The target is a DUF4248 domain-containing protein from Bacteroidaceae, possibly just one domain of it.

Target sequence: MKEEMEKDERFIIRTYEKAELAHLYNPNMPLVSAMRKLRAWIRRNRQLTDALTATGENKRDHSYTPRQVSLIVAVLGEP

Starting nanobody, numbered sequentially along the chain: QVQLQESGGGLVQPGGSLRLSCAASGRTDGIDFASWFRQAPGKEREFVAVAFWSIDLTFYADSVQGRFTVSRDDAKNTVYLQMNSLKPEDTAVYYCAIAVLDYDGRLTQYWGQGTQVTVSS

Every structure and outcome here is a computed prediction, and binding has not been measured.

Design 1. What happens when the starting binder, the initial baseline, receives Phe52Arg in CDR2 and Arg106Lys in CDR3?

Result: The pair is predicted to be very damaging, and the baseline stays. Binder Phe52 originally lies against target Leu71 and Ala74, and binder Arg106 against target Arg10, but the edited binder cannot be placed reliably. Putting a charge on a nonpolar helix surface seems a likelier cause than the conservative lysine swap, though neither edit is tested alone.

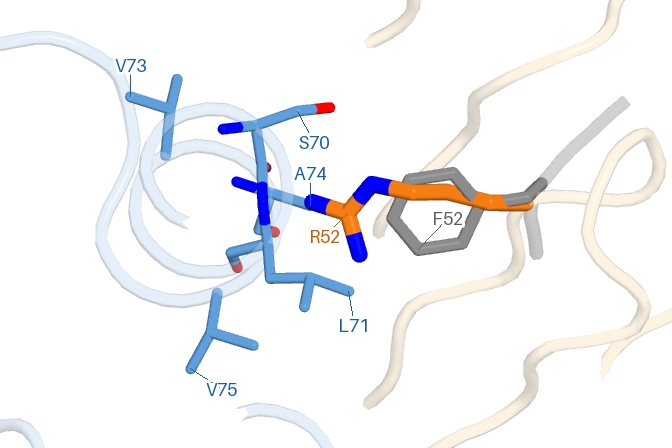
Phe52Arg laid onto the earlier pose near target Leu71 and Ala74, with the old side chain gray, the new one orange and target residues blue. Dashes in these pictures mark polar contacts in a single prediction; the text follows the consensus of the predictions, so the two can differ.

Design 2. How does Leu107Phe in CDR3 affect the binder?

Result: Predicted binding is essentially unchanged, and the edit is not kept. Either side chain rests on target Ile13, but the backbone hydrogen bond to target Phe11 disappears. Binder Arg106 also leaves target Arg10, while binder Ser54 gains a hydrogen bond to target Arg67. These changes may cancel.

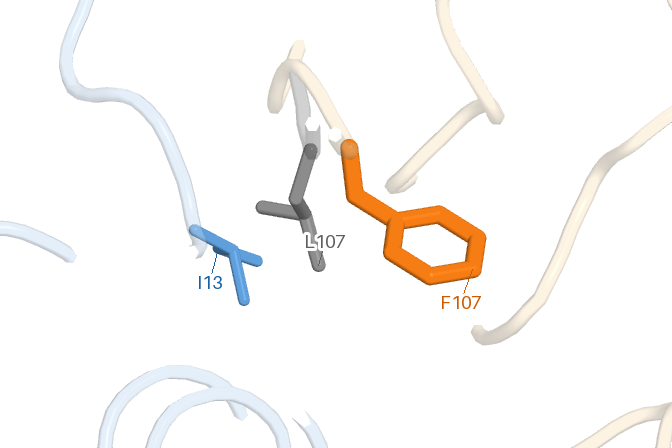
Leu107Phe beside target Ile13, with the old binder laid onto the new pose.

Design 3. What does Phe33Met do in CDR1?

Result: It is predicted to weaken binding greatly and is dropped. Binder Phe33 covers Val73 and Ala74 on a target helix, and with methionine no dependable binding arrangement emerges. Both residues are hydrophobic, which suggests that the ring's size and flat shape matter.

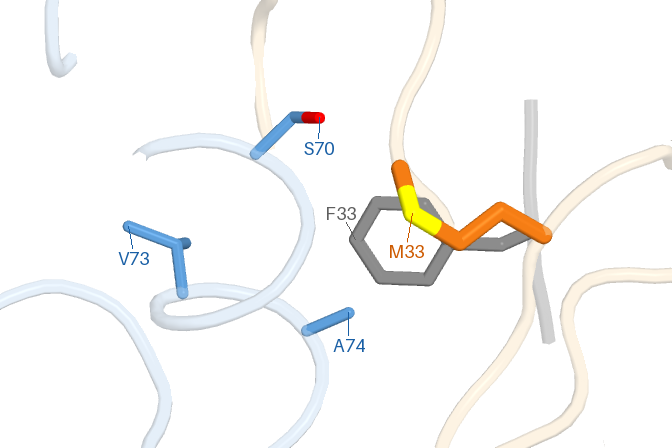
Phe33Met with target Ser70, Val73 and Ala74.

Design 4. What follows from combining Ile55Asp in CDR2 with Arg106Tyr in CDR3?

Result: Predicted binding is much stronger, and this becomes the baseline. Where binder Ile55 only leaned on target Arg67, Asp55 forms a salt bridge with it. Binder Tyr106 keeps the contact with target Arg10 and adds target Ile12, while binder Asp62 gains a hydrogen bond to the backbone of target Arg46. Pairing opposite charges and removing an arginine that faced another arginine could both contribute, and their shares cannot be separated.

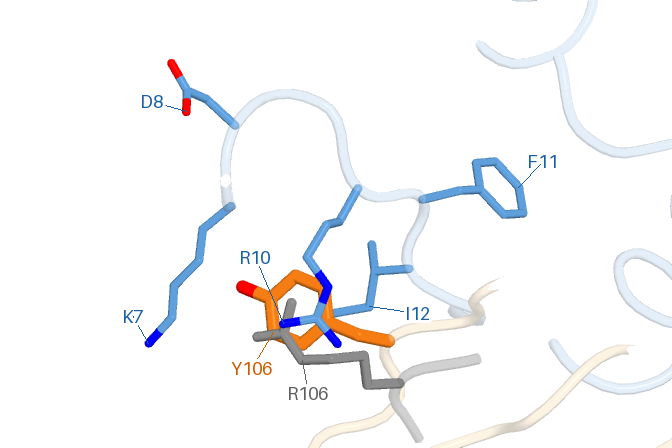
Arg106Tyr near target Arg10, Phe11 and Ile12.

Design 5. How does the binder fare with Trp53Pro in CDR2?

Result: The edit is expected to hurt, so Trp53 stays. Neither residue touches the target consistently, although binder Asp62 loses its bond to target Arg46. Direct contacts explain little here. Proline may reshape the loop carrying binder Phe52 and Asp55.

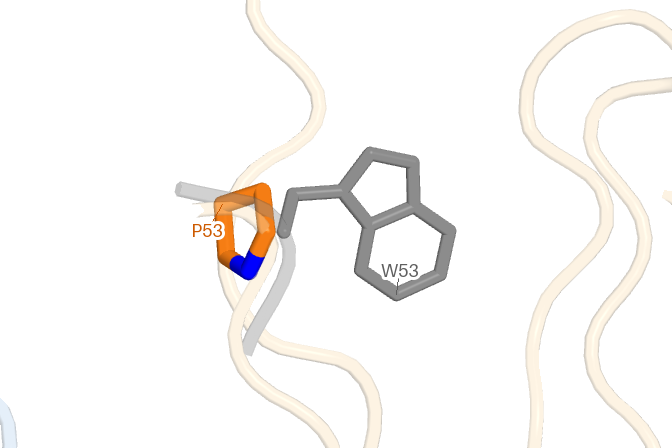
Trp53Pro, with no target residue close enough to draw.

Design 6. What is the effect of Phe33Glu in CDR1 together with Asp104Tyr in CDR3?

Result: This design is predicted to be very harmful to binding and is set aside. The binder adopts a different pose. Its residue 33 leaves target Val73 and Ala74 for salt bridges with target Arg39 and Lys59, and its residue 104 grazes target Ala19 instead of Ile12. Losing the ring may release the binder from its nonpolar site, though Asp104Tyr could also contribute. New salt bridges need not signal a better interface.

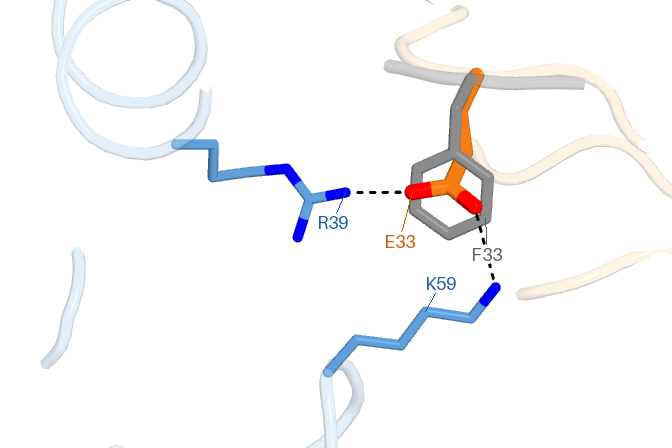
Phe33Glu with target Arg39 and Lys59, the old binder laid onto the new pose.

Design 7. What comes of Leu57Pro in CDR2?

Result: Predicted binding is weaker, and Leu57 is retained. The leucine only brushes target Arg67 and Leu71, and proline makes no lasting contact. The salt bridge to target Arg67 passes from binder Asp55 to Asp56, binder Phe52 loses target Ser70, and binder Asp62 loses target Arg46. Proline's restricted backbone probably shifts the surrounding loop.

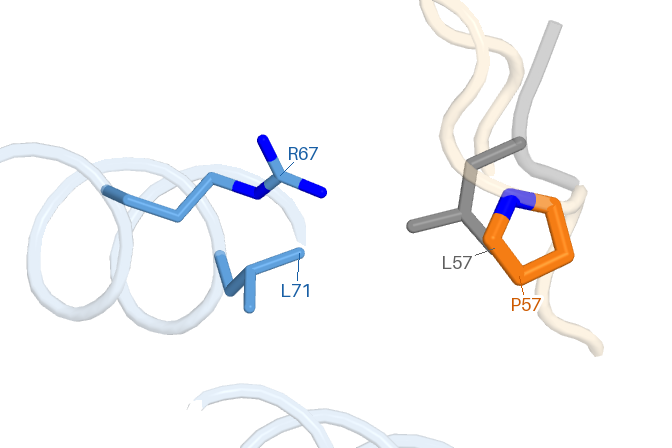
Leu57Pro near target Arg67 and Leu71.

Design 8. What if Phe33Arg in CDR1 accompanies Phe52Asp in CDR2?

Result: Together they are expected to hurt severely, and neither is kept. In the baseline, the binder's two rings cover target Ser70, Leu71, Val73 and Ala74. With charges in their place, the binder's position becomes uncertain. This largely nonpolar patch probably cannot repay the cost of stripping water from charged groups.

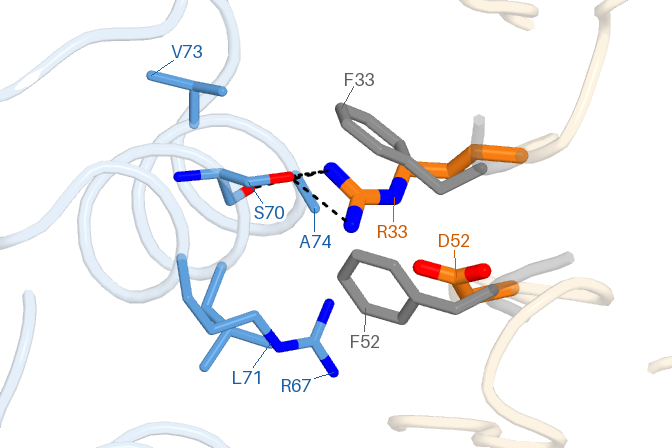
Phe33Arg and Phe52Asp with target Ser70, Leu71, Val73 and Ala74.

Design 9. How does the binder respond to Leu101Ile in CDR3?

Result: The edit is predicted to be harmless but brings no gain, so the baseline stands. Both isomers touch target Ile13, which plausibly accepts either shape. Binder Phe33 loses target Val73 and binder Leu107 loses target Ile13, at no evident cost.

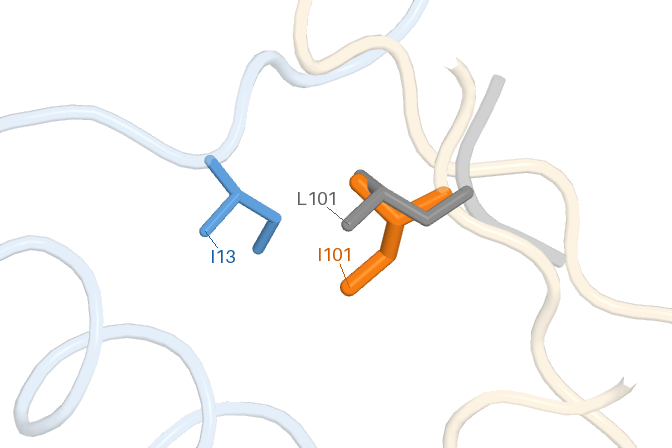
Leu101Ile beside target Ile13.

Design 10. What do Leu57Phe in CDR2 and Tyr106Asp in CDR3 do together?

Result: They are predicted to weaken binding sharply and are discarded. Binder Phe57 settles against target Ala51 and Leu71, where leucine made only glancing contact. Binder Asp106 forms a salt bridge with target Arg10 but lacks tyrosine's contact with target Ile12, and binder Asp62 loses its bond to target Arg46. The contacts do not readily explain so large a drop. Lost aromatic packing at 106 or crowding at 57 could be responsible.

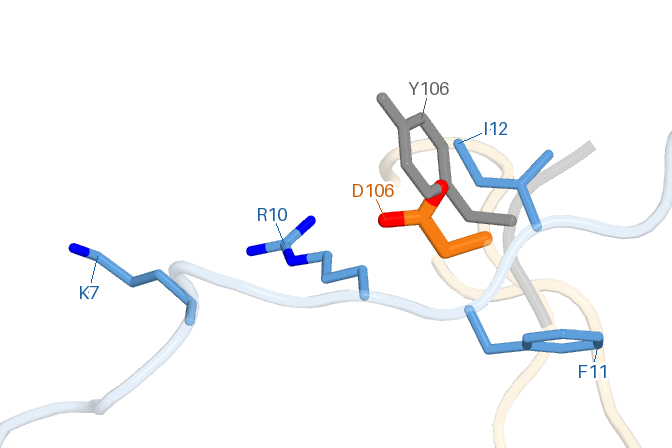
Tyr106Asp near target Arg10, Phe11 and Ile12.

Design 11. What happens with Phe59Ile in CDR2 and Gln109Met in CDR3?

Result: The pair is predicted to be advantageous, and both edits enter the baseline. Binder Ile59 keeps phenylalanine's contacts with target Gln47, Leu48 and Val75 but no longer reaches Leu71. Binder Met109 still lies along target Glu78, without glutamine's hydrogen bond to its backbone. Binder Asp32 gains a hydrogen bond to target Ser70. The binder may seat more comfortably, but neither edit can be credited alone.

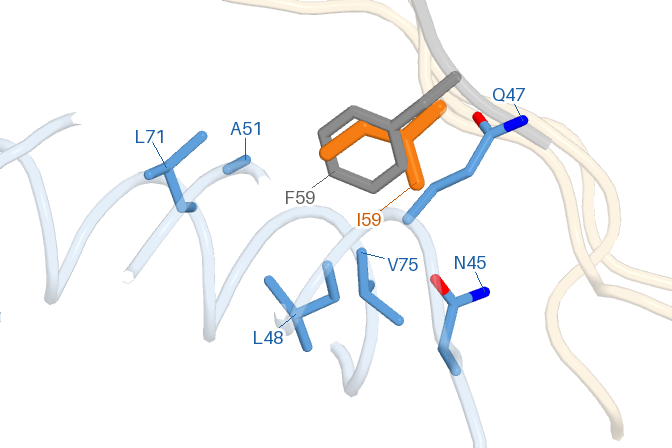
Phe59Ile among target Gln47, Leu48, Leu71 and Val75.

Design 12. What does Met109Arg do in CDR3?

Result: Arginine is predicted to be tolerated, with no real change, so Met109 remains. Binder Arg109 makes a salt bridge with target Glu78 and a hydrogen bond to the backbone of target Val73. Binder Gln65 and Leu107 also gain packing, against target Gln47 and Glu78 respectively. However, binder Phe33, Ser35 and Phe37 lose their respective contacts with target Val73, Ala74 and Val75, which may offset the gains.

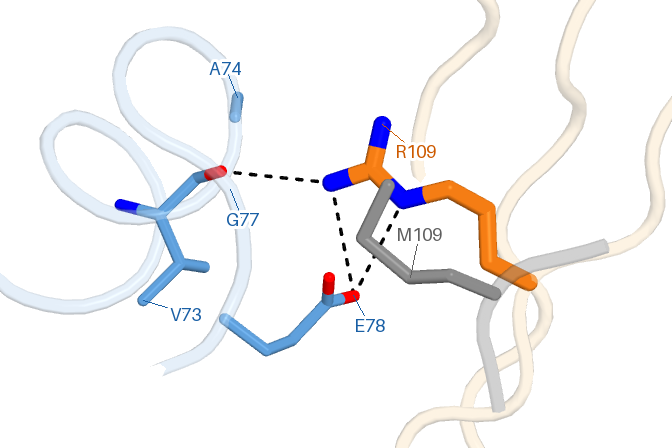
Met109Arg with target Val73 and Glu78.

Design 13. How does Leu107Phe in CDR3 fare on the present baseline?

Result: Here it is predicted to strengthen binding, and it is carried forward. Binder Leu107 touched target Phe11 and Ile13 and paired its backbone with that of Phe11. Phe107 directs both its packing and its backbone hydrogen bond to target Ile13, while binder Phe37 gains target Leu76. The same edit was neutral in design 2, where Phe107 had no backbone bond. The intervening edits may allow this pairing, so an edit's value can depend on its surroundings.

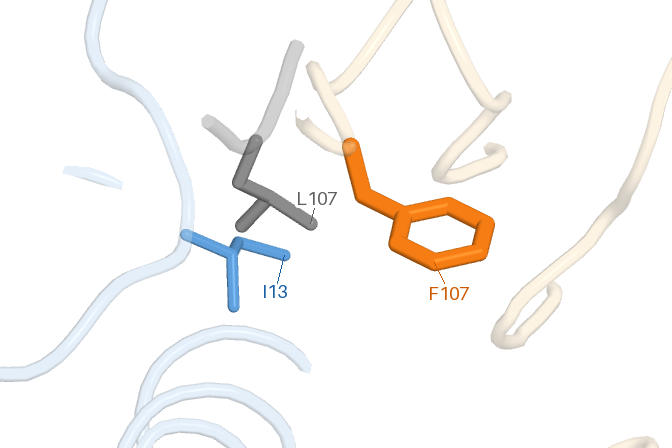
Leu107Phe next to target Ile13, with the old binder laid onto the new pose.

Design 14. What is the effect of Phe33Ile in CDR1?

Result: Predicted binding is far weaker, and Phe33 stays. The ring now spans target Ile13, Ser70, Val73 and Ala74, whereas isoleucine holds none of them steadily. Binder Asp32 also loses its hydrogen bond to target Ser70. As with methionine, hydrophobicity alone appears unable to replace a broad aromatic face.

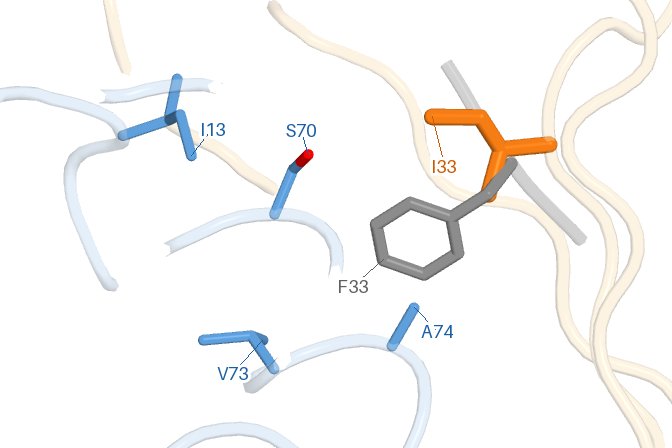
Phe33Ile with target Ile13, Ser70, Val73 and Ala74.

Design 15. What comes of Met109Tyr in CDR3?

Result: The edit is predicted to be harmful and is not adopted. Binder Met109 rests on target Val73 and Glu78. Tyrosine keeps the Glu78 contact and hydrogen bonds to the Val73 backbone, but binder Phe107 loses its backbone bond to target Ile13. The rigid ring may displace CDR3 where a flexible chain can adapt.

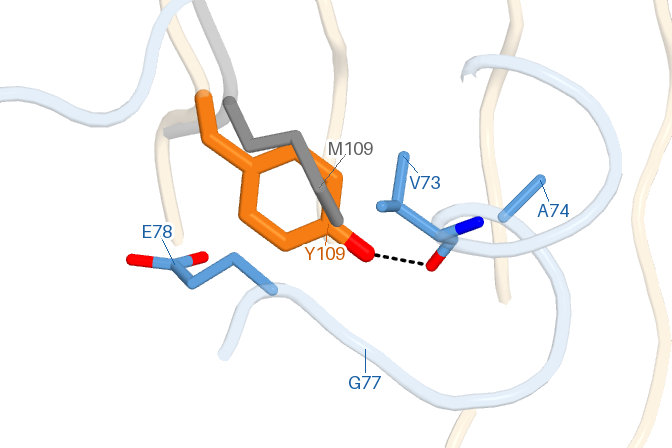
Met109Tyr near target Val73 and Glu78.

Design 16. How do Val50Leu in CDR2 and Met109Asn in CDR3 affect the binder?

Result: The combination is predicted to be highly damaging, leaving the baseline in place. Binder residue 50 touches target Ala74 either way, but Asn109 loses target Val73 and only skims Glu78. Binder Phe33 loses target Ile13 and Ser70, and binder Phe37 loses target Val75. In exchange, binder Leu101 meets target Ile13, and binder Phe107 gains packing and a backbone bond with target Phe11. Leucine may crowd the helix, asparagine may be too short, or both.

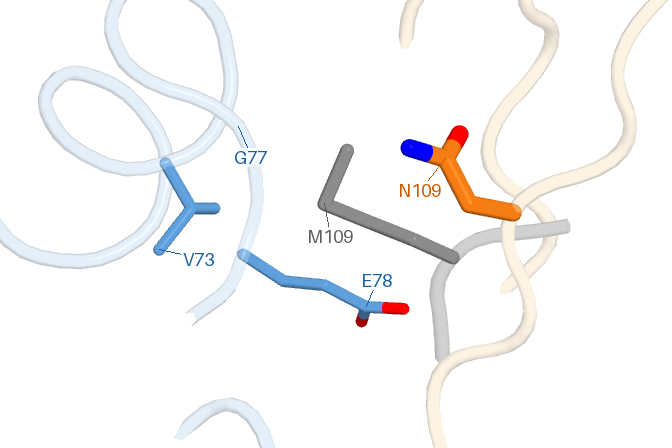
Met109Asn with target Val73, Gly77 and Glu78.

The best overall is design 13, carrying Ile55Asp, Phe59Ile, Arg106Tyr, Leu107Phe and Gln109Met. Its predicted binding is much stronger than the starting nanobody's, and its interface is modelled with confidence.

Final sequence: QVQLQESGGGLVQPGGSLRLSCAASGRTDGIDFASWFRQAPGKEREFVAVAFWSDDLTIYADSVQGRFTVSRDDAKNTVYLQMNSLKPEDTAVYYCAIAVLDYDGYFTMYWGQGTQVTVSS

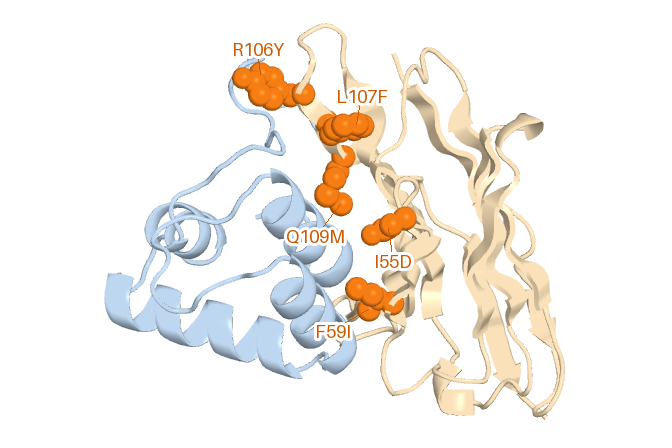
The whole final complex, with the target pale blue, the binder pale orange and the side chains that differ from the start as orange spheres.

The predictions favor a binder that covers the target's helix from Ser70 to Val75 with hydrophobic side chains. Phenylalanine at binder position 33 is the clearest preference, since even methionine and isoleucine are predicted to be very damaging. Binder Phe52 looks important too, though it is only ever changed alongside another edit. Binder Phe37, Phe47, Val50 and Ile59 complete the nonpolar surface, supported by hydrogen bonds from binder Asp32, Ser35, Tyr60 and Gln65.

Around this core, the favored binder has an acid at 55 facing target Arg67. It has aromatics at 106 and 107 along the target's Ile12 to Arg14 loop, with a backbone hydrogen bond to Ile13. At 109, a long, flexible chain such as methionine or arginine suits target Val73 and Glu78. The predictions argue against charges at binder positions 33 and 52, proline at 53 or 57, and tyrosine at 109, as well as the pairs Leu57Phe with Tyr106Asp and Val50Leu with Met109Asn. They also give no reason to trade packing on the target's helix for an extra salt bridge.